The site on this bacterial archease domain-containing protein posed a problem of mixed chemistry. Acidic and basic side chains lay among exposed aliphatic and aromatic ones, so an antibody Fv had to cover nonpolar surface without leaving charged groups cut off from both water and a partner. Every structure and binding outcome described here was computed rather than measured.

Target sequence: MNAASGHPNEGGVMETGQASATREARPWGEHLARGPEHWVRGRGRSLEEAFEQAAVALCALVVDRDAVEVREEAELVCEATELDRLLADWLRAVVHKMASRHLLFRCFAVRMDGTRLFGHAFGEPWDRERHPSARDVRGVSLVGTRVCQGADGLWTAECEVEL

Starting Fv: VH: EVQLQESGPSLVKPSQTLSLTCSVTGVSISLYNKNWIRKFPGNKFEYMGYIKPSGDTYYNPSLKSRISFTRDTSKNQFYLKLNSVTTEDTATYYCAIGTLLIWGAGTTVTVSS VL: DVVMTQSPVSLPVSLGDQASISCRSSQSLVDEDGDTNLHWFLQKPGQSPKLLIYKVSYRFSGVPDRFSGSGSGTDFTFKISRVEAEDLGVYFCFQSAQLPYTFGGGTKLEIK

A model of the two together, with the target as the first chain:
């Protein structure tokens, strides 16, 4: 539901309280400790939210998210018949856009229509002074890519990221 | 669902300033390019320009210094001012957001005495 | 400015016919990502333009698969495999590769 607000998962009152009940109402991204590579996971009440948060988690491996402002938008498109493949393609498209346009992203909006994903990424050009610690992402592995919906209705999208 | 609606006068006299408002629901305008486009009689479109999320603007050189865009992100609105209008500015004016353009309904403005 | 030339200007069809519309640009529309920023809109009478195809060949959300786009470089084609009554209106190609962004002159799809 945080499609492009620039405050996509961080509401005012909830940020100060951050109780377990309030965090369950919001999608989130996280990093997993699984061997030598980085793993990212997005979770949300919709498939779109899970994909958005997986991309947020990926971008957090590249740069401190708080250092990235939204000054530009970019569009991305992916198509695949299987969700695991679609997630990997989505994250690869994000990495490719960052590399080819020298962009860093803060947040995302995802819309799916059948086997097609239309995405918006929001961020700004990489600036040595504003983003001195930003690092490259070399690839996204298909091994271990997983998209599923749990019994509680929560979607999970996780993927290994090579830095 | 994203919706955009233009509002403003339907009739403006020559030499006056045309002011239009675009009201947006469904997304925050702060993240998207905010565009203005107009359609002249005869199905000819002219891209007028945009405001980026950064606040930077682009104006079509055909409009030169006659045009300015502003925005109010707290109201989720953005605005067009076109100075010194003539009858050649008679058109349907559209606002749009994003780089692929999601359009508003359009508002027809006639410039005449 | 990039000049967008559409043909034909008017395309009379019978329902169920295939329709084909050409758009040519005066310059390459390929950006530094390798994307080709050529898009197609339909404007029905009394309505705002609606995006059908973006970046040459991708159908926008909710657009039926009878609509397709193709092309490369400076030559682009939009096709409807079987025209339906709701497809009638004016089709425009649009480039967002170079400022100012520009539109084709339009093709009116109408019943014979």
């Amino acid at each position: 539901m945080n499609a492009a607000s620039g405050h996509p998962n961080e509401g005012g009152v909830m940020e100060t309280g951050q109780a377990s009940a309030t965090r369950e109402a919001r999608p989130w991204g996280e990093h997993l400790a699984r061997g030598p590579e980085h793993w990212v996971r997005g979770r949300g009440r919709s498939l779109e939210e899970a994909f958005e948060q997986a991309a947020v988690a990926l971008c957090a491996l590249v740069v401190d998210r708080d250092a990235v402002e939204v000054r530009e938008e970019a569009e991305l498109v992916c198509e695949a018949t299987e969700l695991d493949r679609l997630l990997a393609d989505w994250l690869r498209a994000v990495v490719h856009k960052m590399a080819s346009r020298h962009l860093l992203f803060r947040c995302f909006a995802v819309r799916m229509d059948g086997t097609r994903l239309f995405g918006h990424a929001f961020g700004e050009p990489w600036d040595r002074e504003r983003h001195p610690s930003a690092r490259d992402v070399r690839g996204v592995s298909l091994v271990g890519t997983r998209v599923c919906q749990g019994a509680d209705g929560l979607w999970t999208a996780e993927c290994e990221v090579e830095l | 669902e994203v919706q955009l609606q233009e509002s403003g006068p339907s009739l403006v006299k020559p030499s006056q300033t045309l002011s239009l408002t675009c009201s947006v629901t469904g997304v925050s305008i702060s993240l998207y390019n905010k565009n203005w486009i107009r359609k002249f009689p005869g199905n000819k479109f002219e891209y007028m320009g945009y405001i980026k999320p950064s606040g930077d603007t682009y104006y079509n050189p055909s409009l030169k210094s006659r045009i300015s865009f502003t925005r109010d992100t707290s109201k989720n609105q953005f605005y067009l001012k076109l100075n010194s209008v003539t009858t050649e500015d008679t058109a349907t004016y559209y606002c749009a957001i994003g780089t692929l353009l999601i359009w508003g309904a359009g508002t027809t403005v006639t410039v005449s005495s | 400015d990039v000049v967008m030339t559409q043909s034909p200007v008017s395309l009379p069809v019978s329902l169920g016919d295939q329709a084909s519309i050409s758009c040519r640009s005066s310059q390459s529309l390929v950006d530094e990502d390798g994307d080709t920023n050529l898009h197609w809109f339909l404007q029905k009478p009394g309505q705002s333009p609606k995006l059908l195809i973006y970046k040459v060949s991708y159908r926008f959300s909710g657009v039926p698969d009878r609509f397709s786009g193709s092309g490369s470089g400076t030559d682009f084609t939009f096709k409807i495999s079987r025209v339906e009554a709701e497809d009638l209106g004016v089709y425009f190609c649009f480039q967002s590769a170079q400022l100012p962004y520009t539109f084709g002159g339009g093709t009116k799809l109408e019943i014979k």

Numbering is sequential along each chain and follows no antibody scheme. Binder residues carry VH or VL, and all others belong to the target.

In the starting model, VH covered the V70 to E72 loop and strand residues E73, E75, F118, H120 and F122. VL reached V77, D113, R116 and F118, along with a helix bearing K97 and R101. Each candidate was made from the best design so far, the baseline, and compared with it.

## Candidate 1: VH P53R/VL Y54F

VH P53, in CDR-H2, rested against V70, R71 and E72, while the framework residue VL Y54 lay on V77 and F118. Replacing them with arginine and phenylalanine was predicted to impair binding severely.

The Fv could not be placed reliably. Exchanging a compact, rigid proline for a long cation may have disturbed the loop contact, but the loss of the tyrosine hydroxyl could also have mattered.

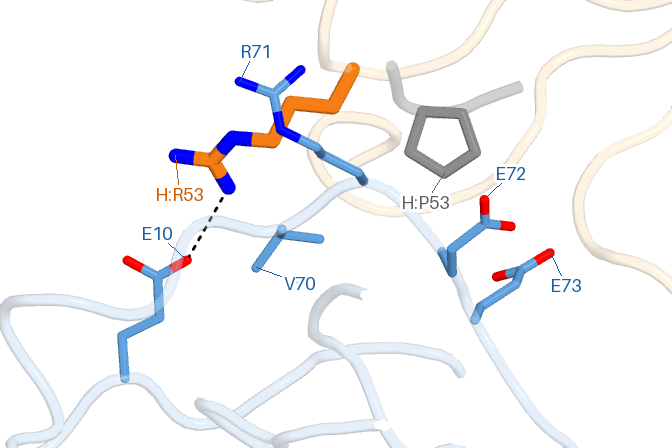
VH P53R near E10 and V70 to E73, with the old side chain gray, the new one orange and target residues blue. These views use one predicted model apiece and draw its polar contacts as dashes; the text follows the consensus of the predictions, so the two can differ.

## Candidate 2: VH L31I

In CDR-H1, VH L31 touched the nonpolar pair V70 and F122. With its isomer isoleucine there, the candidate underperformed in silico.

VH I31 kept both partners, but VH Y32 lost H120 and VL K55 moved away from K97. Isoleucine branches at the beta carbon, next to the backbone, and that bulk may have unsettled the neighbouring tyrosine.

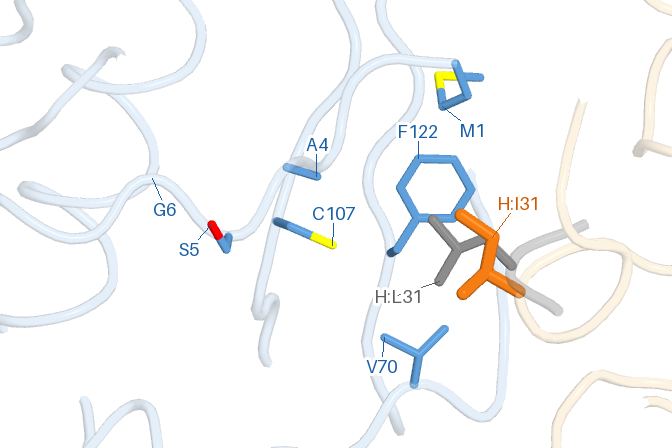
VH L31I with V70, C107, F122 and the target's N-terminal residues.

## Candidate 3: VH L31I/S54Q

The same isoleucine was paired with glutamine in place of VH S54, which touched R71 and shared a backbone-to-backbone hydrogen bond with it. Predicted affinity decreased sharply.

No dependable complex emerged. Since isoleucine alone had cost less, the longer side chain at VH 54 probably added to the penalty.

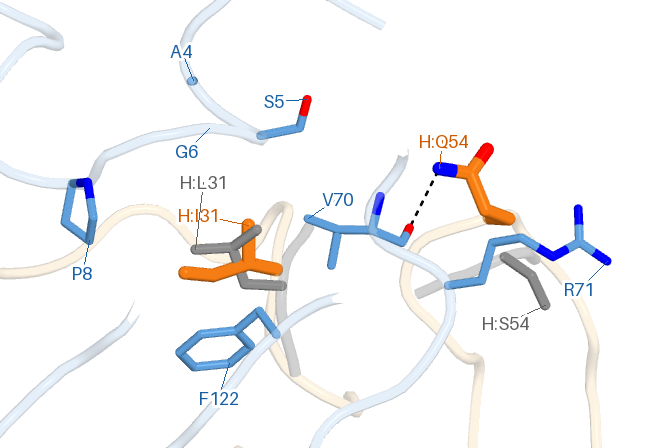
VH L31I/S54Q near P8, V70, R71 and F122.

## Candidate 4: VH S30T/T99V

VH S30 had no consistent partner, whereas VH T99 in CDR-H3 lay against E73 and E75 and hydrogen-bonded to the latter. Threonine and valine, respectively, left predicted affinity about the same, and the starting design remained the baseline.

VH V99 still touched both glutamates and made a backbone hydrogen bond to E73. New hydrogen bonds joined VL Y54 to E75 and VL D33 to H96, while VH L100 traded E75 and F118 for H120. These adjustments may have offset the missing hydroxyl.

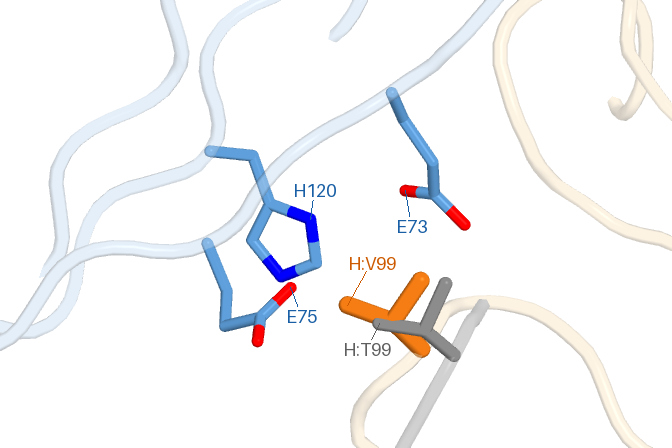
VH T99V beside E73, E75 and H120.

## Candidate 5: VH Y32P/P53V

Proline replaced VH Y32, which contacted E73, H120 and F122, and valine replaced VH P53 against the V70 to E72 loop. The modelled interface deteriorated greatly.

Its geometry was too uncertain to read. Proline removed both an aromatic ring and a backbone NH, a plausible cause, although the valine's share remained unknown.

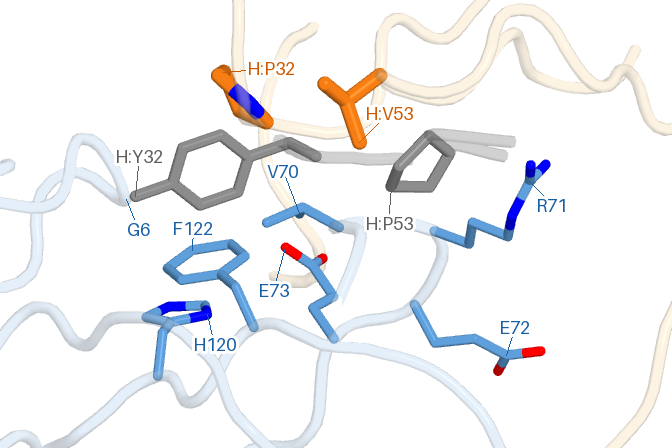
VH Y32P/P53V with V70 to E73, H120 and F122.

## Candidate 6: VH G98S

VH G98 in CDR-H3 only grazed E73. Serine at this position was predicted to improve binding, and the candidate became the baseline.

VH S98 formed a hydrogen bond to H120, and VH T99 gained a backbone hydrogen bond to E73. A small hydroxyl-bearing side chain apparently suited this polar spot, and it may also have steadied a loop that glycine left flexible.

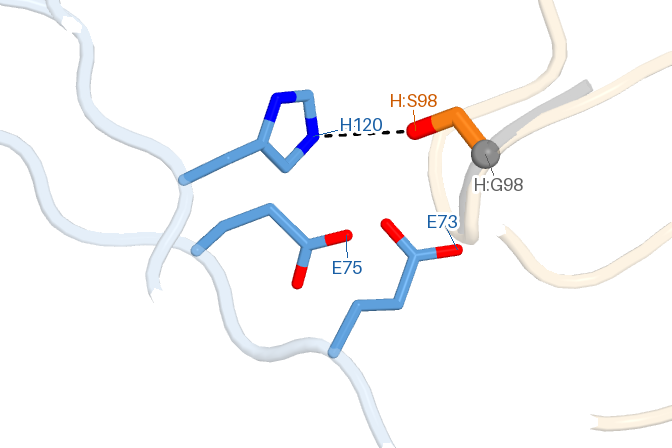
VH G98S among E73, E75 and H120.

## Candidate 7: VH L31I

On the new baseline, VH L31 touched P8 as well as V70 and F122. Replacement with isoleucine was expected to reduce affinity.

Those partners remained, but the Fv shifted. The H120 hydrogen bond passed from VH S98 to VH T99, VH L100 left E75, and VL gained polar links to D113 and R116. This second loss suggested that side-chain shape mattered here beyond hydrophobicity.

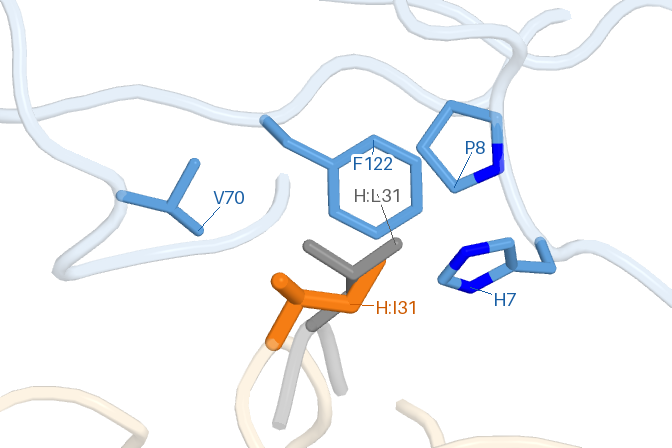
VH L31I next to H7, P8, V70 and F122.

## Candidate 8: VH N33K/S98G

VH N33, which lay against E73 and made a backbone hydrogen bond to it, became lysine. VH S98, the partner of H120, reverted to glycine. The pair underperformed by a wide margin in silico.

VH K33 kept the backbone bond but lost the packing and formed no salt bridge with E73. The H120 bond disappeared too. Because the drop was large and serine's earlier gain more moderate, lysine probably contributed: a nearby opposite charge is of little use without suitable geometry.

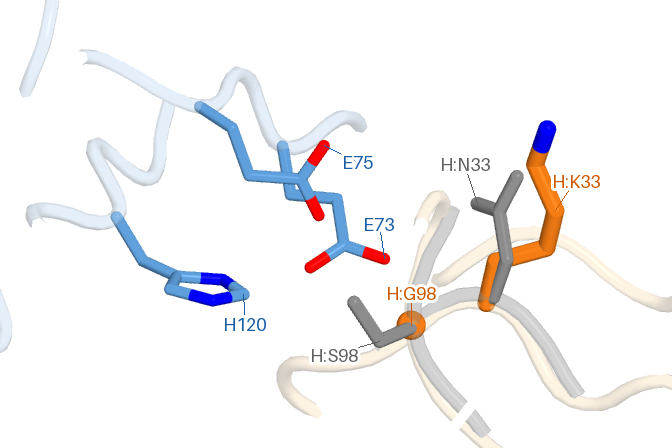
VH N33K/S98G with E73, E75 and H120.

## Candidate 9: VL Y101I

VL Y101 in CDR-L3 had no lasting contact with the target. Changing it to isoleucine made no appreciable difference to predicted binding, and the baseline stood.

The isoleucine found no partner either, as would be expected of a position outside the interface.

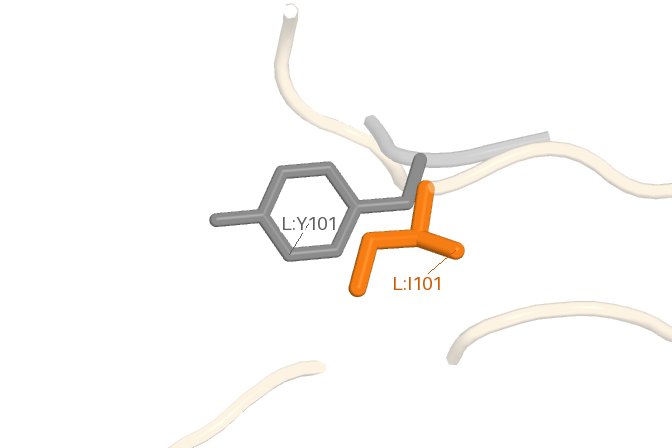
VL Y101I, with no target residue close enough to be drawn.

## Candidate 10: VH K52D/VL K55Y

Aspartate replaced VH K52, which formed a salt bridge with E72, and tyrosine replaced VL K55, which sat near the similarly charged K97. Together they were predicted to impair binding heavily.

The model settled on no trustworthy arrangement. Turning an attraction to E72 into a repulsion likely outweighed any relief near K97, though neither replacement was tested alone.

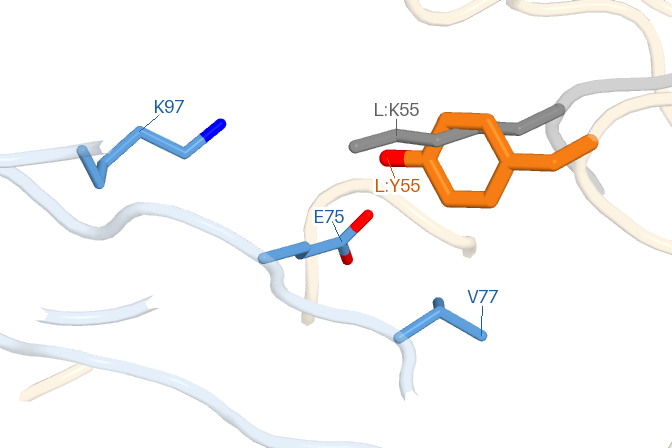
VL K55Y near E75, V77 and K97.

## Candidate 11: VH Y32R/S98Y

Arginine took the place of VH Y32 against E73, H120 and F122, while tyrosine replaced VH S98, hydrogen-bonded to H120. A steep decrease in predicted affinity followed.

New contacts could not be assigned with confidence. Losing the ring on F122, crowding the space beside H120, or both could have been responsible.

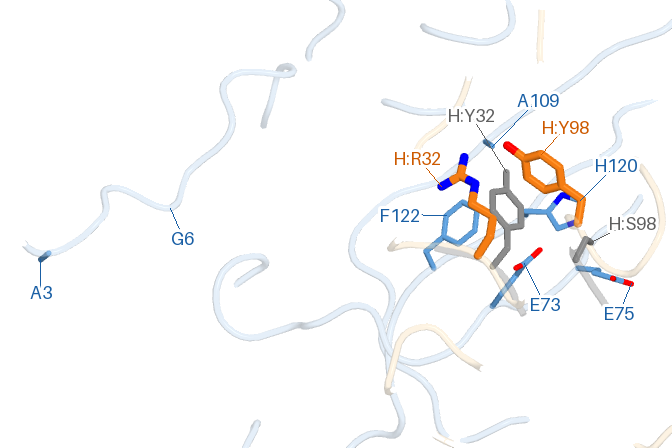
VH Y32R/S98Y with E73, E75, A109, H120 and F122.

## Candidate 12: VH L100V/VL Y58W

VH L100, on E75 and F118, was shortened to valine, and VL Y58 in CDR-L2, on V77, was enlarged to tryptophan. This candidate outperformed the baseline in silico, and both replacements were carried forward.

VH V100 kept the same partners, while VL W58 spread across V77, C78, E79 and R116. The broader indole ring was a plausible source of the gain, but its effect was not isolated. The improvement came despite the loss of the VH S98 bond to H120, the VL D35 salt bridge to K97 and the packing of VL D33 against K97.

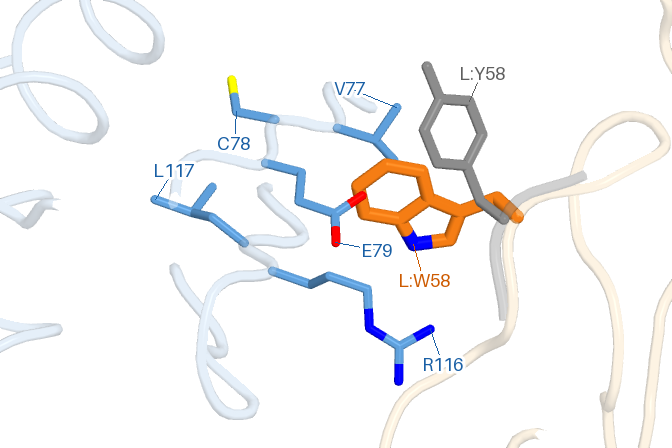
VL Y58W beside V77, C78, E79, R116 and L117.

## Candidate 13: VH P53L

VH P53, still against V70, R71 and E72, was changed to leucine on its own. The replacement was expected to reduce affinity drastically.

No reliable binding mode was found. Here the loss could be traced to this position, and it agreed with the pairs containing arginine and valine. Proline's compact ring and constrained backbone probably shaped CDR-H2 to fit the target loop.

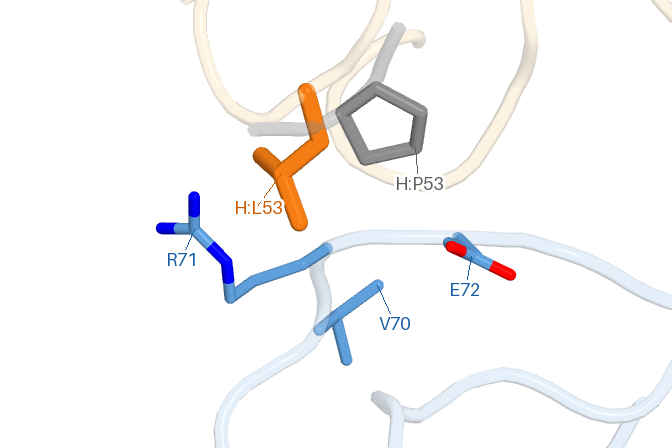
VH P53L laid onto the earlier design's pose, with V70, R71 and E72.

## Candidate 14: VH S98G

By now VH S98 only brushed E73 and H120. Reverting it to glycine left predicted affinity essentially unchanged, so serine stayed.

VH G98 lightly touched E73 and E75, and VH V100 gained a backbone hydrogen bond to E75 as VH T99 lost its packing there. Serine's earlier advantage seemed to depend on a hydrogen bond that this baseline had already lost.

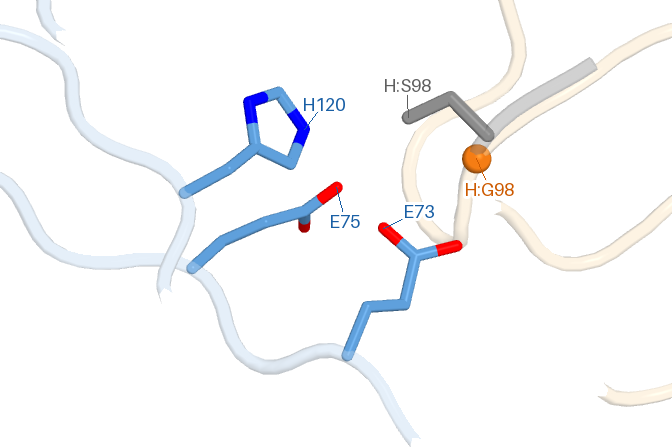
VH S98G near E73, E75 and H120.

## Candidate 15: VH S54D

Aspartate replaced VH S54, which touched R71 and was bonded to it through the backbone. The modelled interface deteriorated.

VH D54 still touched R71, but the backbone bond vanished and no salt bridge appeared. Together with the glutamine result, this suggested that a small residue allowing the backbones to meet mattered more than complementary charge.

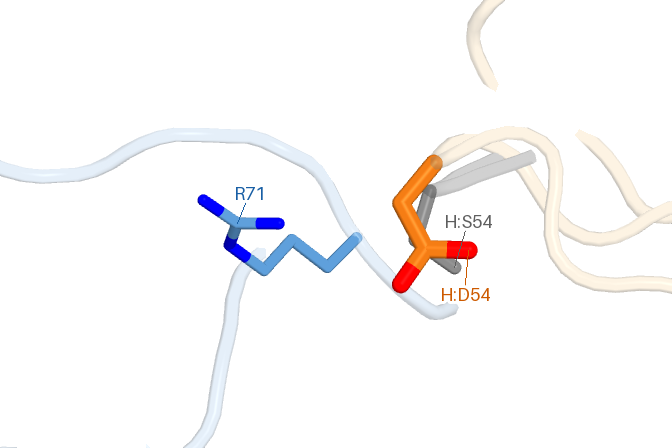
VH S54D alongside R71.

## Candidate 16: VH L31F/T99I

Phenylalanine replaced VH L31 on V70 and F122, and isoleucine replaced VH T99, which touched and hydrogen-bonded to both E73 and E75. Predicted affinity increased, and the pair entered the baseline.

VH F31 covered P8, V70, C107 and F122. VH I99 held no stable contact, but VH S98 now hydrogen-bonded to E75, and VL D33 again lay against K97. A larger ring without beta branching may have filled the nonpolar patch while serine took over threonine's polar role, although neither replacement could be credited alone.

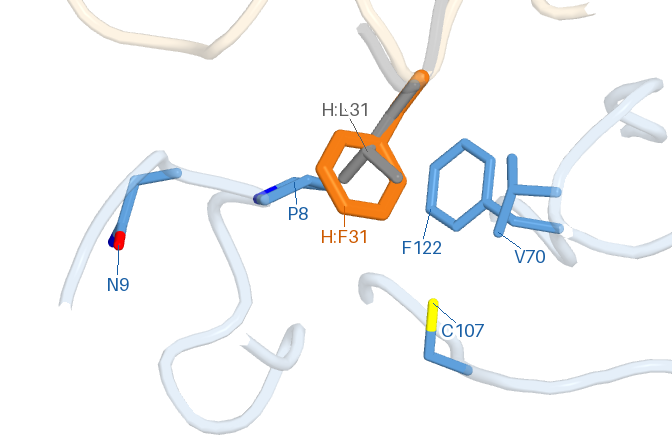
VH L31F among P8, N9, V70, C107 and F122.

## The resulting design

Candidate 16 was the best overall and far outperformed the starting Fv in silico, with a confidently predicted interface. It carried VH L31F/G98S/T99I/L100V and VL Y58W.

Final Fv: VH: EVQLQESGPSLVKPSQTLSLTCSVTGVSISFYNKNWIRKFPGNKFEYMGYIKPSGDTYYNPSLKSRISFTRDTSKNQFYLKLNSVTTEDTATYYCAISIVLIWGAGTTVTVSS VL: DVVMTQSPVSLPVSLGDQASISCRSSQSLVDEDGDTNLHWFLQKPGQSPKLLIYKVSWRFSGVPDRFSGSGSGTDFTFKISRVEAEDLGVYFCFQSAQLPYTFGGGTKLEIK

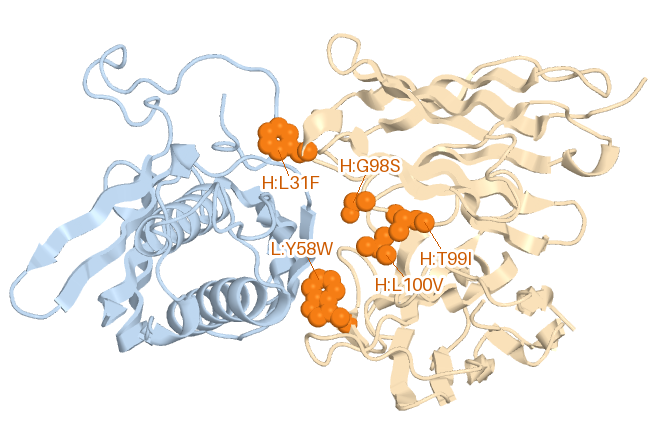
The whole final complex, with the target pale blue, the binder pale orange and side chains that differ from the start as orange spheres.

## What the target wanted from a binder

The predictions favored aromatic cover for the exposed nonpolar surface: VH F31 and VH Y32 around F122, and VL Y54 and VL W58 around V77 and F118. Both new aromatics arrived in pairs, so their individual value remained an inference. At the V70 to E72 loop, the preferred arrangement was a positive VH K52, a rigid VH P53 and a small VH S54, with VH N33 holding E73 nearby. Serine at VH 98 appeared useful when it had a hydrogen-bond partner. The acidic VL D33 paired with K97 and R101, though it was never varied.

The predictions disfavored isoleucine at VH 31, replacement of VH P53 and larger side chains at VH 54. On the weaker evidence of paired replacements, they also argued against removing the VH Y32 ring, reversing the VH K52 charge, or placing lysine at VH 33 or a bulky ring at VH 98.